Target, a phosphoserine phosphatase from Clostridiaceae: MDRLALFDVDYTLTRVETQVALLKHLIRKDPKLLRFLPLSVLGGLGWTLRLLDERQAKQLNLYMLRGYSQEALDQLGRQFFHQGIKPSLYLDGLQTLSRHHREGYRVILLSASPEFYIRFFELSPLVEKAMGSRFEVKNDIFTGQMEGKNNKGAEKMRRLMDYLGEDAIDWGGSVAYSDSLSDRPILEATGTAFLINHRRHKDFPVLTWT

Starting binder, a 70-residue minibinder: QPKTYFGAMALAISDLIASWINPGRTDDEFRDQFLSPEERARAKANRAKLREVSISFFGETPEEAERQAQ

In silico complex, binder last:
Amino acid sequence: MDRLALFDVDYTLTRVETQVALLKHLIRKDPKLLRFLPLSVLGGLGWTLRLLDERQAKQLNLYMLRGYSQEALDQLGRQFFHQGIKPSLYLDGLQTLSRHHREGYRVILLSASPEFYIRFFELSPLVEKAMGSRFEVKNDIFTGQMEGKNNKGAEKMRRLMDYLGEDAIDWGGSVAYSDSLSDRPILEATGTAFLINHRRHKDFPVLTWT
Amino acid sequence: QPKTYFGAMALAISDLIASWINPGRTDDEFRDQFLSPEERARAKANRAKLREVSISFFGETPEEAERQAQ
Repeated sequence: MDRLALFDVDYTLTRVETQVALLKHLIRKDPKLLRFLPLSVLGGLGWTLRLLDERQAKQLNLYMLRGYSQEALDQLGRQFFHQGIKPSLYLDGLQTLSRHHREGYRVILLSASPEFYIRFFELSPLVEKAMGSRFEVKNDIFTGQMEGKNNKGAEKMRRLMDYLGEDAIDWGGSVAYSDSLSDRPILEATGTAFLINHRRHKDFPVLTWT
Repeated sequence: QPKTYFGAMALAISDLIASWINPGRTDDEFRDQFLSPEERARAKANRAKLREVSISFFGETPEEAERQAQ
């Protein structure tokens, strides 16, 4: 039976929320994209005020990418991964992940962030799979629409189980890391789970990663 | 220390504004102000090691890492 080491990405392996970091990355490279910032802000406010769900807010945040071809998205995703995500990684997170890999764990990343850049975590030979929320590219045009459900909470578990298929998993010997209780389904599925840079919690021990 | 999407957006907007007003200020310096002195020292030490560890983690050469960072 296989042991899993499951990691959230945003605020867990990275010190940033990567979708917002992407917005910052894009505006720094092309300041004209600042004209889209009010839309992202309104999306965030709408979600905070419960007028929009998180899916809708994320679609508004990526509105500036509408019209990109698949090739342009791949190029952006790779560039952002190397220039924005890698510098934001927690050393403690990388070392923990590396240790689990050496111990024979299957390392899988589960993120609600866009898969078009999250997938580049698979450049590491230590990462078996990195799943994110999928967005539509129709007729080679990025539409800004999320495909399926936001990869968060119960959806992370559903996507994980779909990926694992019929594999025999030692859940009791598996471990999970996340910064948020929104990932409770994943945190409860494994025999050991930690909250990262979180306030003290009665059910899950907390680790400080830097 | 943002825990929400809105908090993360506010931080990103603050980062952009700070970079325009104080071009010499880094995002790390801005974020470190919210840490205890011990946490700040450890975070700075860890960031200093991060490039080397990241190169190893991703199975890269230093030359590959340099090209991709540009």

The site had two main patches. Binder helix 1 lay along a largely nonpolar stretch of the target around V20, L37, G44 and W47, with target K24 and R28 supplying positive charge at one end. Binder helix 3 covered a second patch, which included target K86, L89, L91, L94 and L126. All structures here were computed, and every effect on binding was a judgment of the modelled interface, never a measurement. Each step altered the incumbent, the best design up to that point.

The first step was K49M. With it, the complex was predicted to be as stable as before. Lysine and methionine both rested against target L91, suggesting that this contact needed no charge. The starting design remained the incumbent.

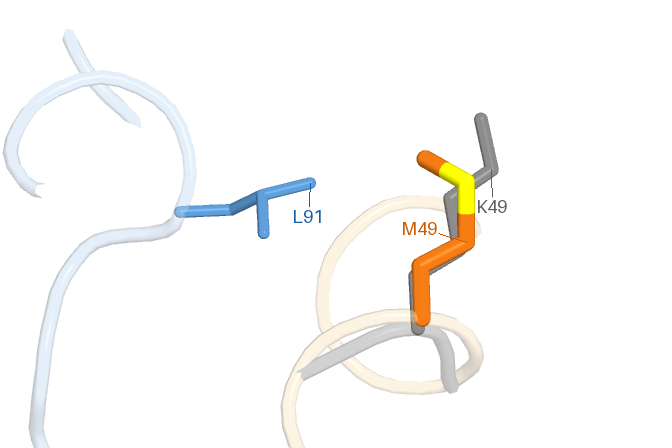
K49M beside target L91, with the old side chain gray, the new one orange and the target blue. Dashes in these pictures mark polar contacts in a single prediction; only those that persist from model to model count as bonds in the text.

Predicted binding with Y5F+Q68L improved, and the pair entered the incumbent. Without its hydroxyl, binder residue 5 lost a hydrogen bond to target N61 but stayed against target V20 and G44. Binder L68 likewise gave up a hydrogen bond to target H82 while still touching it. Nonpolar contact apparently sufficed, though neither replacement could be credited alone.

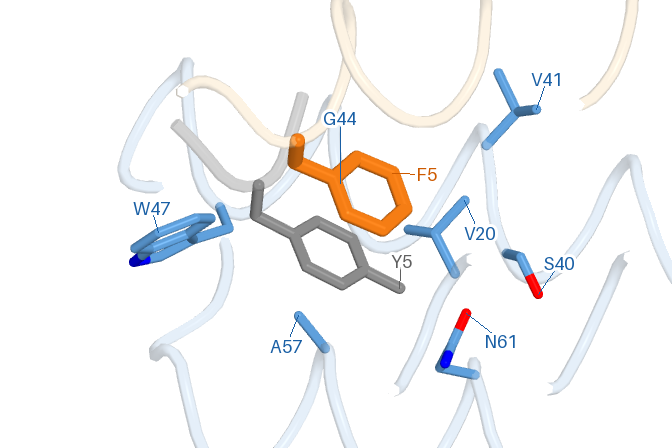
Y5F among target V20, S40, G44, W47 and N61.

Next came F6M: a better binder by prediction, and the new incumbent. Methionine kept target G44 and L45 and let go of T48, while binder F5 gained target N61 and binder M9 gained target S40. A flexible chain may have let the helix settle better than a rigid ring did.

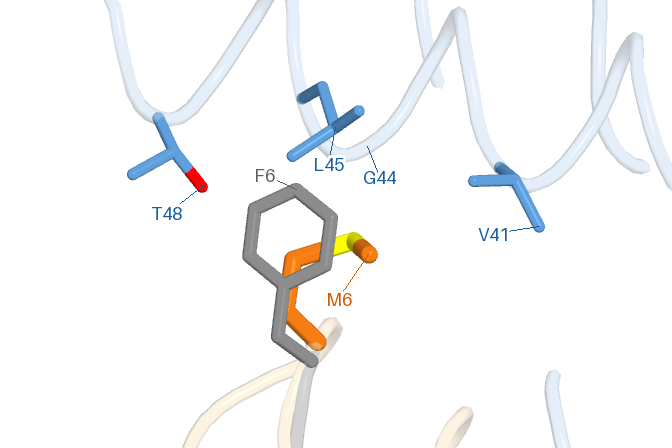
F6M near target V41, G44, L45 and T48.

F58S was computed to be unfavorable for binding and was dropped. The ring had nestled among target F81, K86, L89, L123 and S124, whereas serine offered only a hydrogen bond to K86. That was probably poor compensation for vacating a largely hydrophobic pocket.

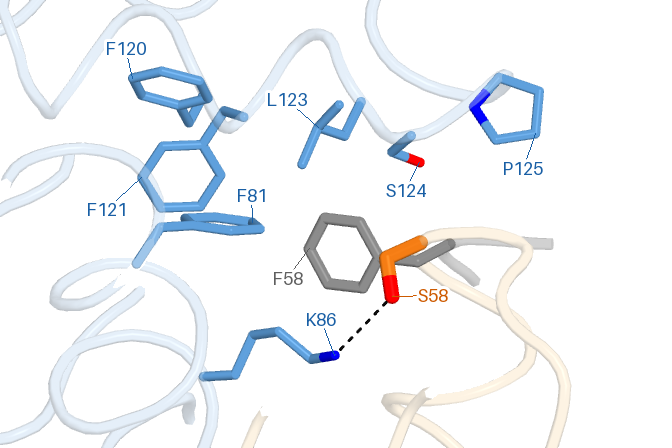
F58S with target F81, K86, L123 and S124.

Once the binder acquired L50F, the complex was expected to be less stable. Leucine had touched target P87 and L89; phenylalanine reached K86, L89, L91 and L94. Elsewhere some contacts formed and others broke, including that of binder F57 with target V127. The larger ring may have shifted the binder's seating.

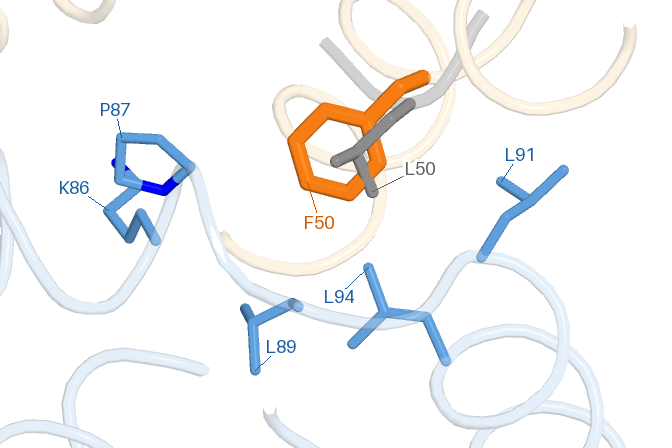
L50F among target K86, P87, L89, L91 and L94.

Modelled binding with L50W worsened. Tryptophan met target K86 and P87 but lost L89. Since both aromatics fared poorly, the spot seemed suited to a smaller aliphatic chain, and binder L50 stayed.

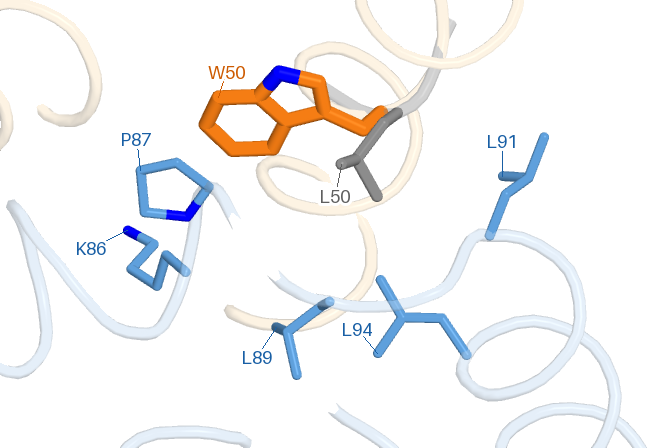
L50W among target K86, P87, L89, L91 and L94.

Then F5Y+E52A: no predicted change in binding, and no new incumbent. Tyrosine restored the hydrogen bond to target N61, and binder residue 52 had no lasting contact in either form. This hinted that Q68L had driven the earlier gain, without isolating it.

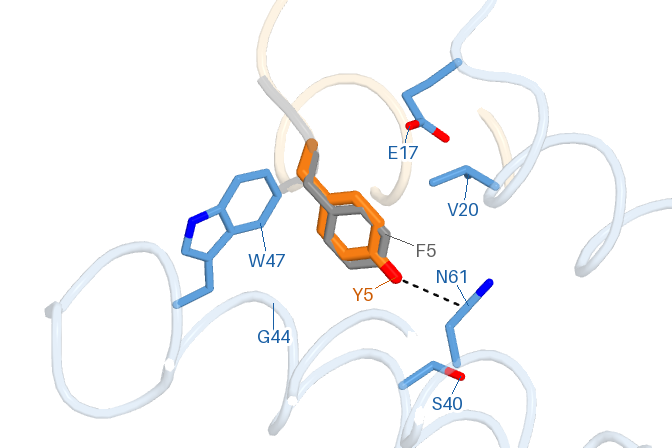
F5Y with target V20, G44, W47 and N61.

A8Q was predicted to be neutral for binding and was not kept. Alanine had touched only target V20. Glutamine added target Y11, V16 and E17, with a hydrogen bond to the E17 backbone. Meanwhile binder K3 lost its hydrogen bond to target I196 and binder F5 left target N61, so gains and losses may have cancelled.

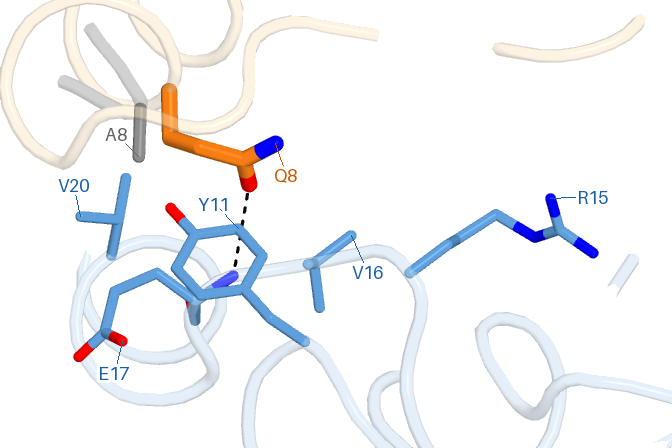
Target Y11, V16, E17 and V20 around A8Q.

With A8I, the complex was computed to be less stable, so alanine remained. Isoleucine reached target Y11, E17 and V20 without a hydrogen bond. The same losses at binder K3 and F5 recurred, and F5 also left target V20. A stiff, branched chain perhaps crowded a space to which glutamine could adapt.

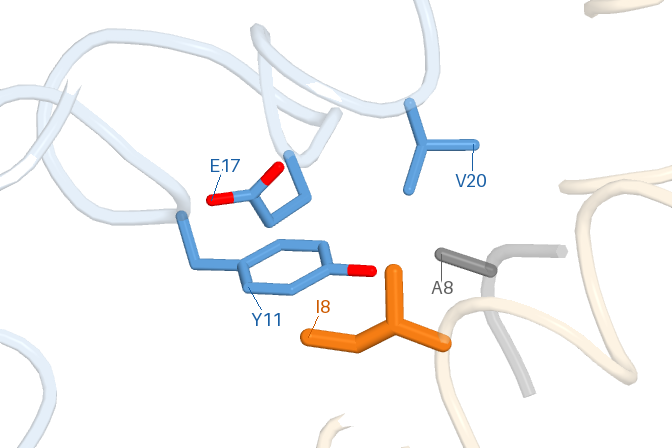
Target Y11, E17 and V20 around A8I.

Predicted binding with D27L worsened, and it was discarded. This aspartate on binder helix 2 had formed salt bridges with target K24 and R28, whereas leucine found no steady partner. Binder A12 and D15 also lost contacts with that basic pair, so the acid probably helped anchor this end of the interface.

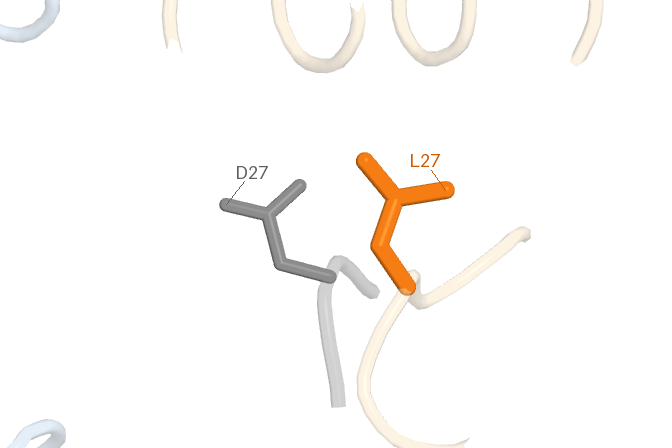
D27L, with the old binder laid onto the new pose and no target residue close enough to draw.

After that, P2D: no change in modelled binding. Proline, in the binder's opening loop, had made a backbone hydrogen bond to target Y11, while aspartate merely grazed target D179. Binder K3 also lost its bond to target I196. These peripheral contacts seemed to matter little, and the incumbent stood.

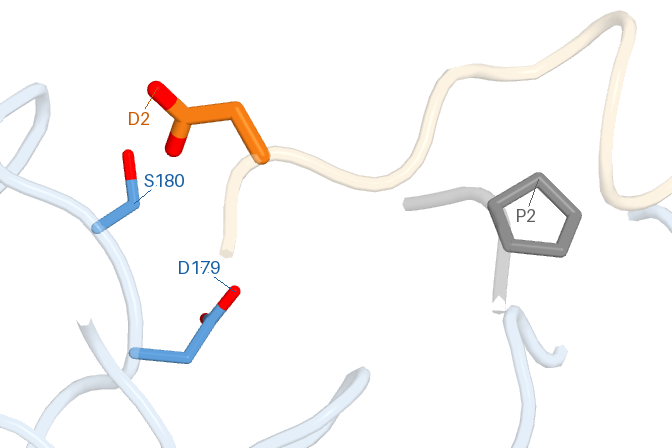
P2D near target D179 and S180, with the old binder laid onto the new pose.

N46H was computed to be favorable for binding and joined the incumbent. By this stage the asparagine on binder helix 3 had no steady contact. Histidine lay against target L91 and T210, and binder L50 gained L91 too. The flat, partly polar ring plausibly filled a gap at the edge of the patch.

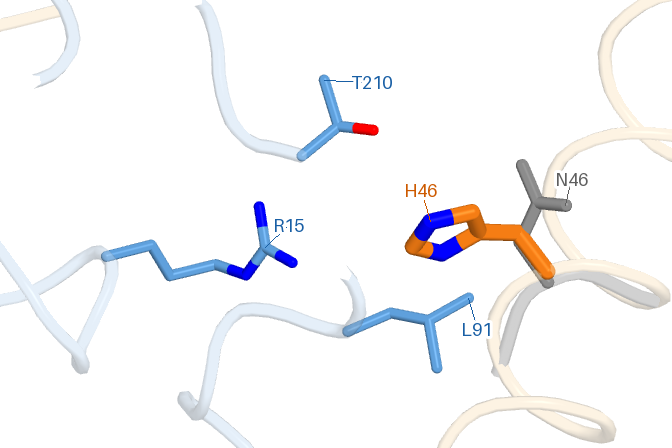
N46H with target R15, L91 and T210.

Given F5V, the complex was predicted to be as stable as before, and phenylalanine was retained. Valine kept only target W47, giving up V20, G44 and N61. The contacts did not explain why this cost so little, but binder position 5 evidently tolerated very different sizes.

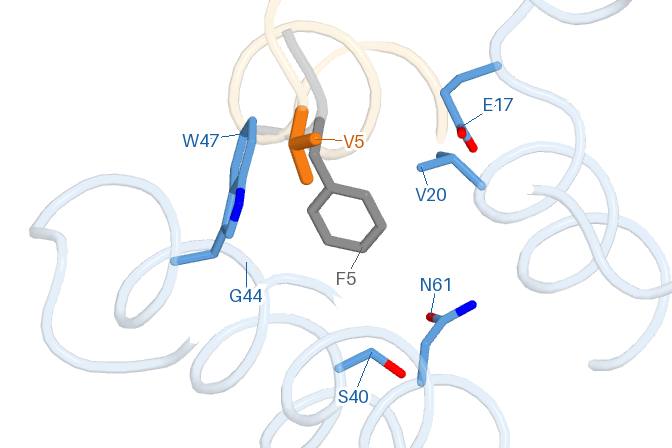
F5V near target V20, G44, W47 and N61.

Computed binding with F57Q worsened, and it was set aside. Phenylalanine had sat among target L94, L97, S124, L126 and V127, with a backbone hydrogen bond to S124. Glutamine kept only L126 and hydrogen-bonded to target S98, while binder E60 lost its salt bridge to target K86. A polar amide was likely a poor match for this greasy hollow.

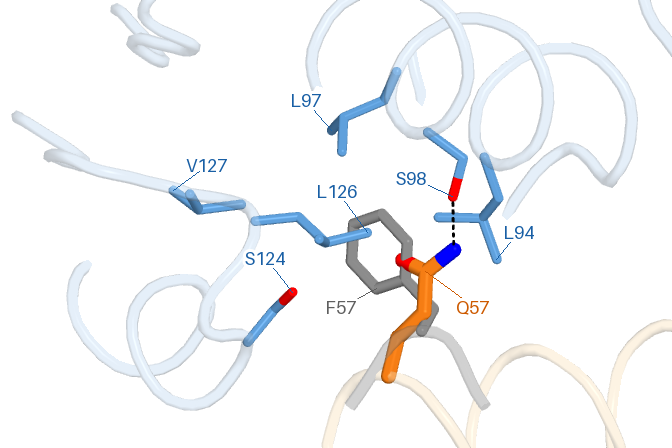
F57Q among target L94, L97, S98, S124, L126 and V127.

The next step was M9W+L16E: a far worse binder by prediction, and not carried forward. Tryptophan kept target L23 and S40 and exchanged V41 for V20 and L37, while binder M6 and I13 lost target L45 and L37 respectively. Glutamate traded leucine's packing against target K24, I27 and R28 for a salt bridge to R28. Crowding, lost nonpolar contact or both could have been responsible.

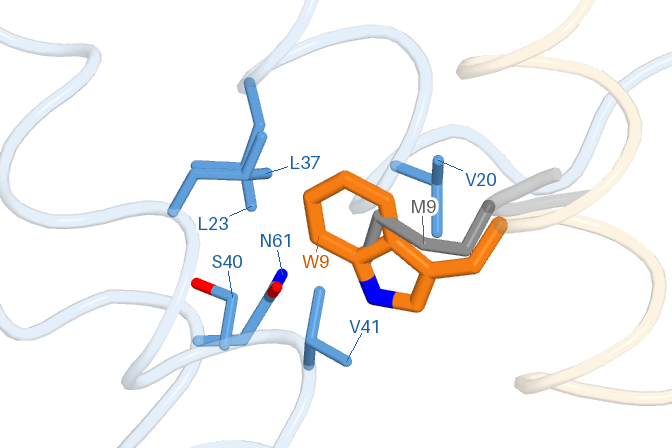
M9W among target V20, L23, L37, S40 and V41.

K3R+A12R was predicted to be unfavorable for binding, leaving the incumbent in place. Binder R3 stayed against target Y11 and swapped a hydrogen bond to the target N197 backbone for a salt bridge with target D179. Binder R12 added contact with target V20 and A21 but brought positive charge close to target K24. Repulsion was a plausible cause, although the replacements were not tested separately.

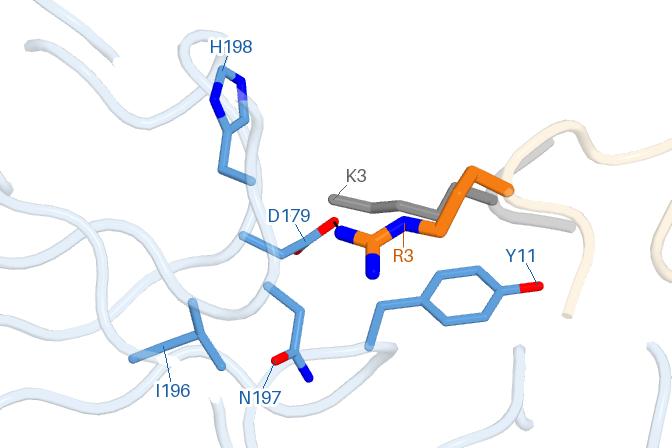
K3R with target Y11, D179, I196, N197 and H198.

With A12M+F57V, the complex was expected to be as stable as before, so the pair was not adopted. Methionine extended alanine's contact with target K24 to V20 and L23. Valine lost target L97 and V127 but kept L94, L126 and the backbone bond to S124. Either a smaller nonpolar residue sufficed at binder position 57, or methionine offset the loss.

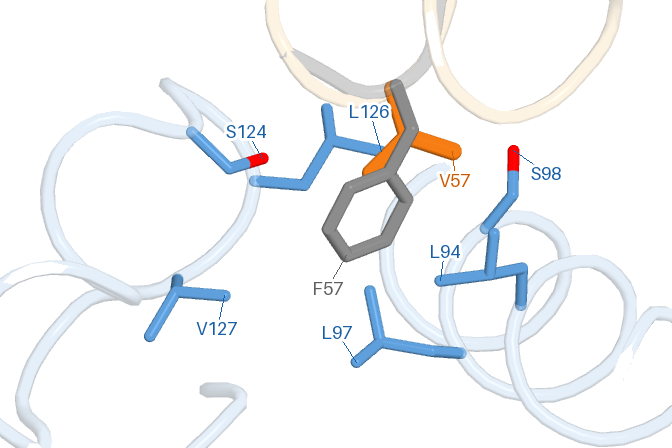
F57V among target L94, L97, S124, L126 and V127.

The best design overall carried Y5F+F6M+N46H+Q68L. It was predicted to bind far better than the start, with a confidently modelled interface.

Final binder: QPKTFMGAMALAISDLIASWINPGRTDDEFRDQFLSPEERARAKAHRAKLREVSISFFGETPEEAERLAQ

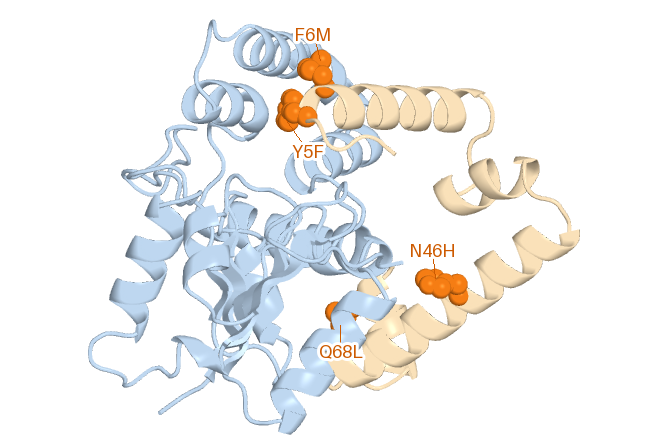
The whole final complex, with the target pale blue, the binder pale orange and side chains that differ from the start as orange spheres.

Against this target, the predictions favored well-fitted nonpolar side chains on both patches. On binder helix 3, that meant F58 in the pocket by target F81 and L123, a hydrophobic residue at 57 by target L94 and L126, leucine at 50, and histidine at 46 against target L91 and T210. On helix 1, they favored methionine at 6 over target G44 and L45, alanine or glutamine at 8, and, on evidence from a paired change, keeping M9 and L16. Binder D27 supplied the acid that target K24 and R28 appeared to want, and L68 was favored beside target H82, though only in combination. Binder positions 2, 5 and 49 were forgiving.

The predictions argued against polar residues at binder positions 57 and 58, aromatics at 50, isoleucine at 8, loss of the acid at 27 and, less certainly, positive charge facing target K24. Extra contacts or a new hydrogen bond were not, in themselves, enough to improve predicted binding.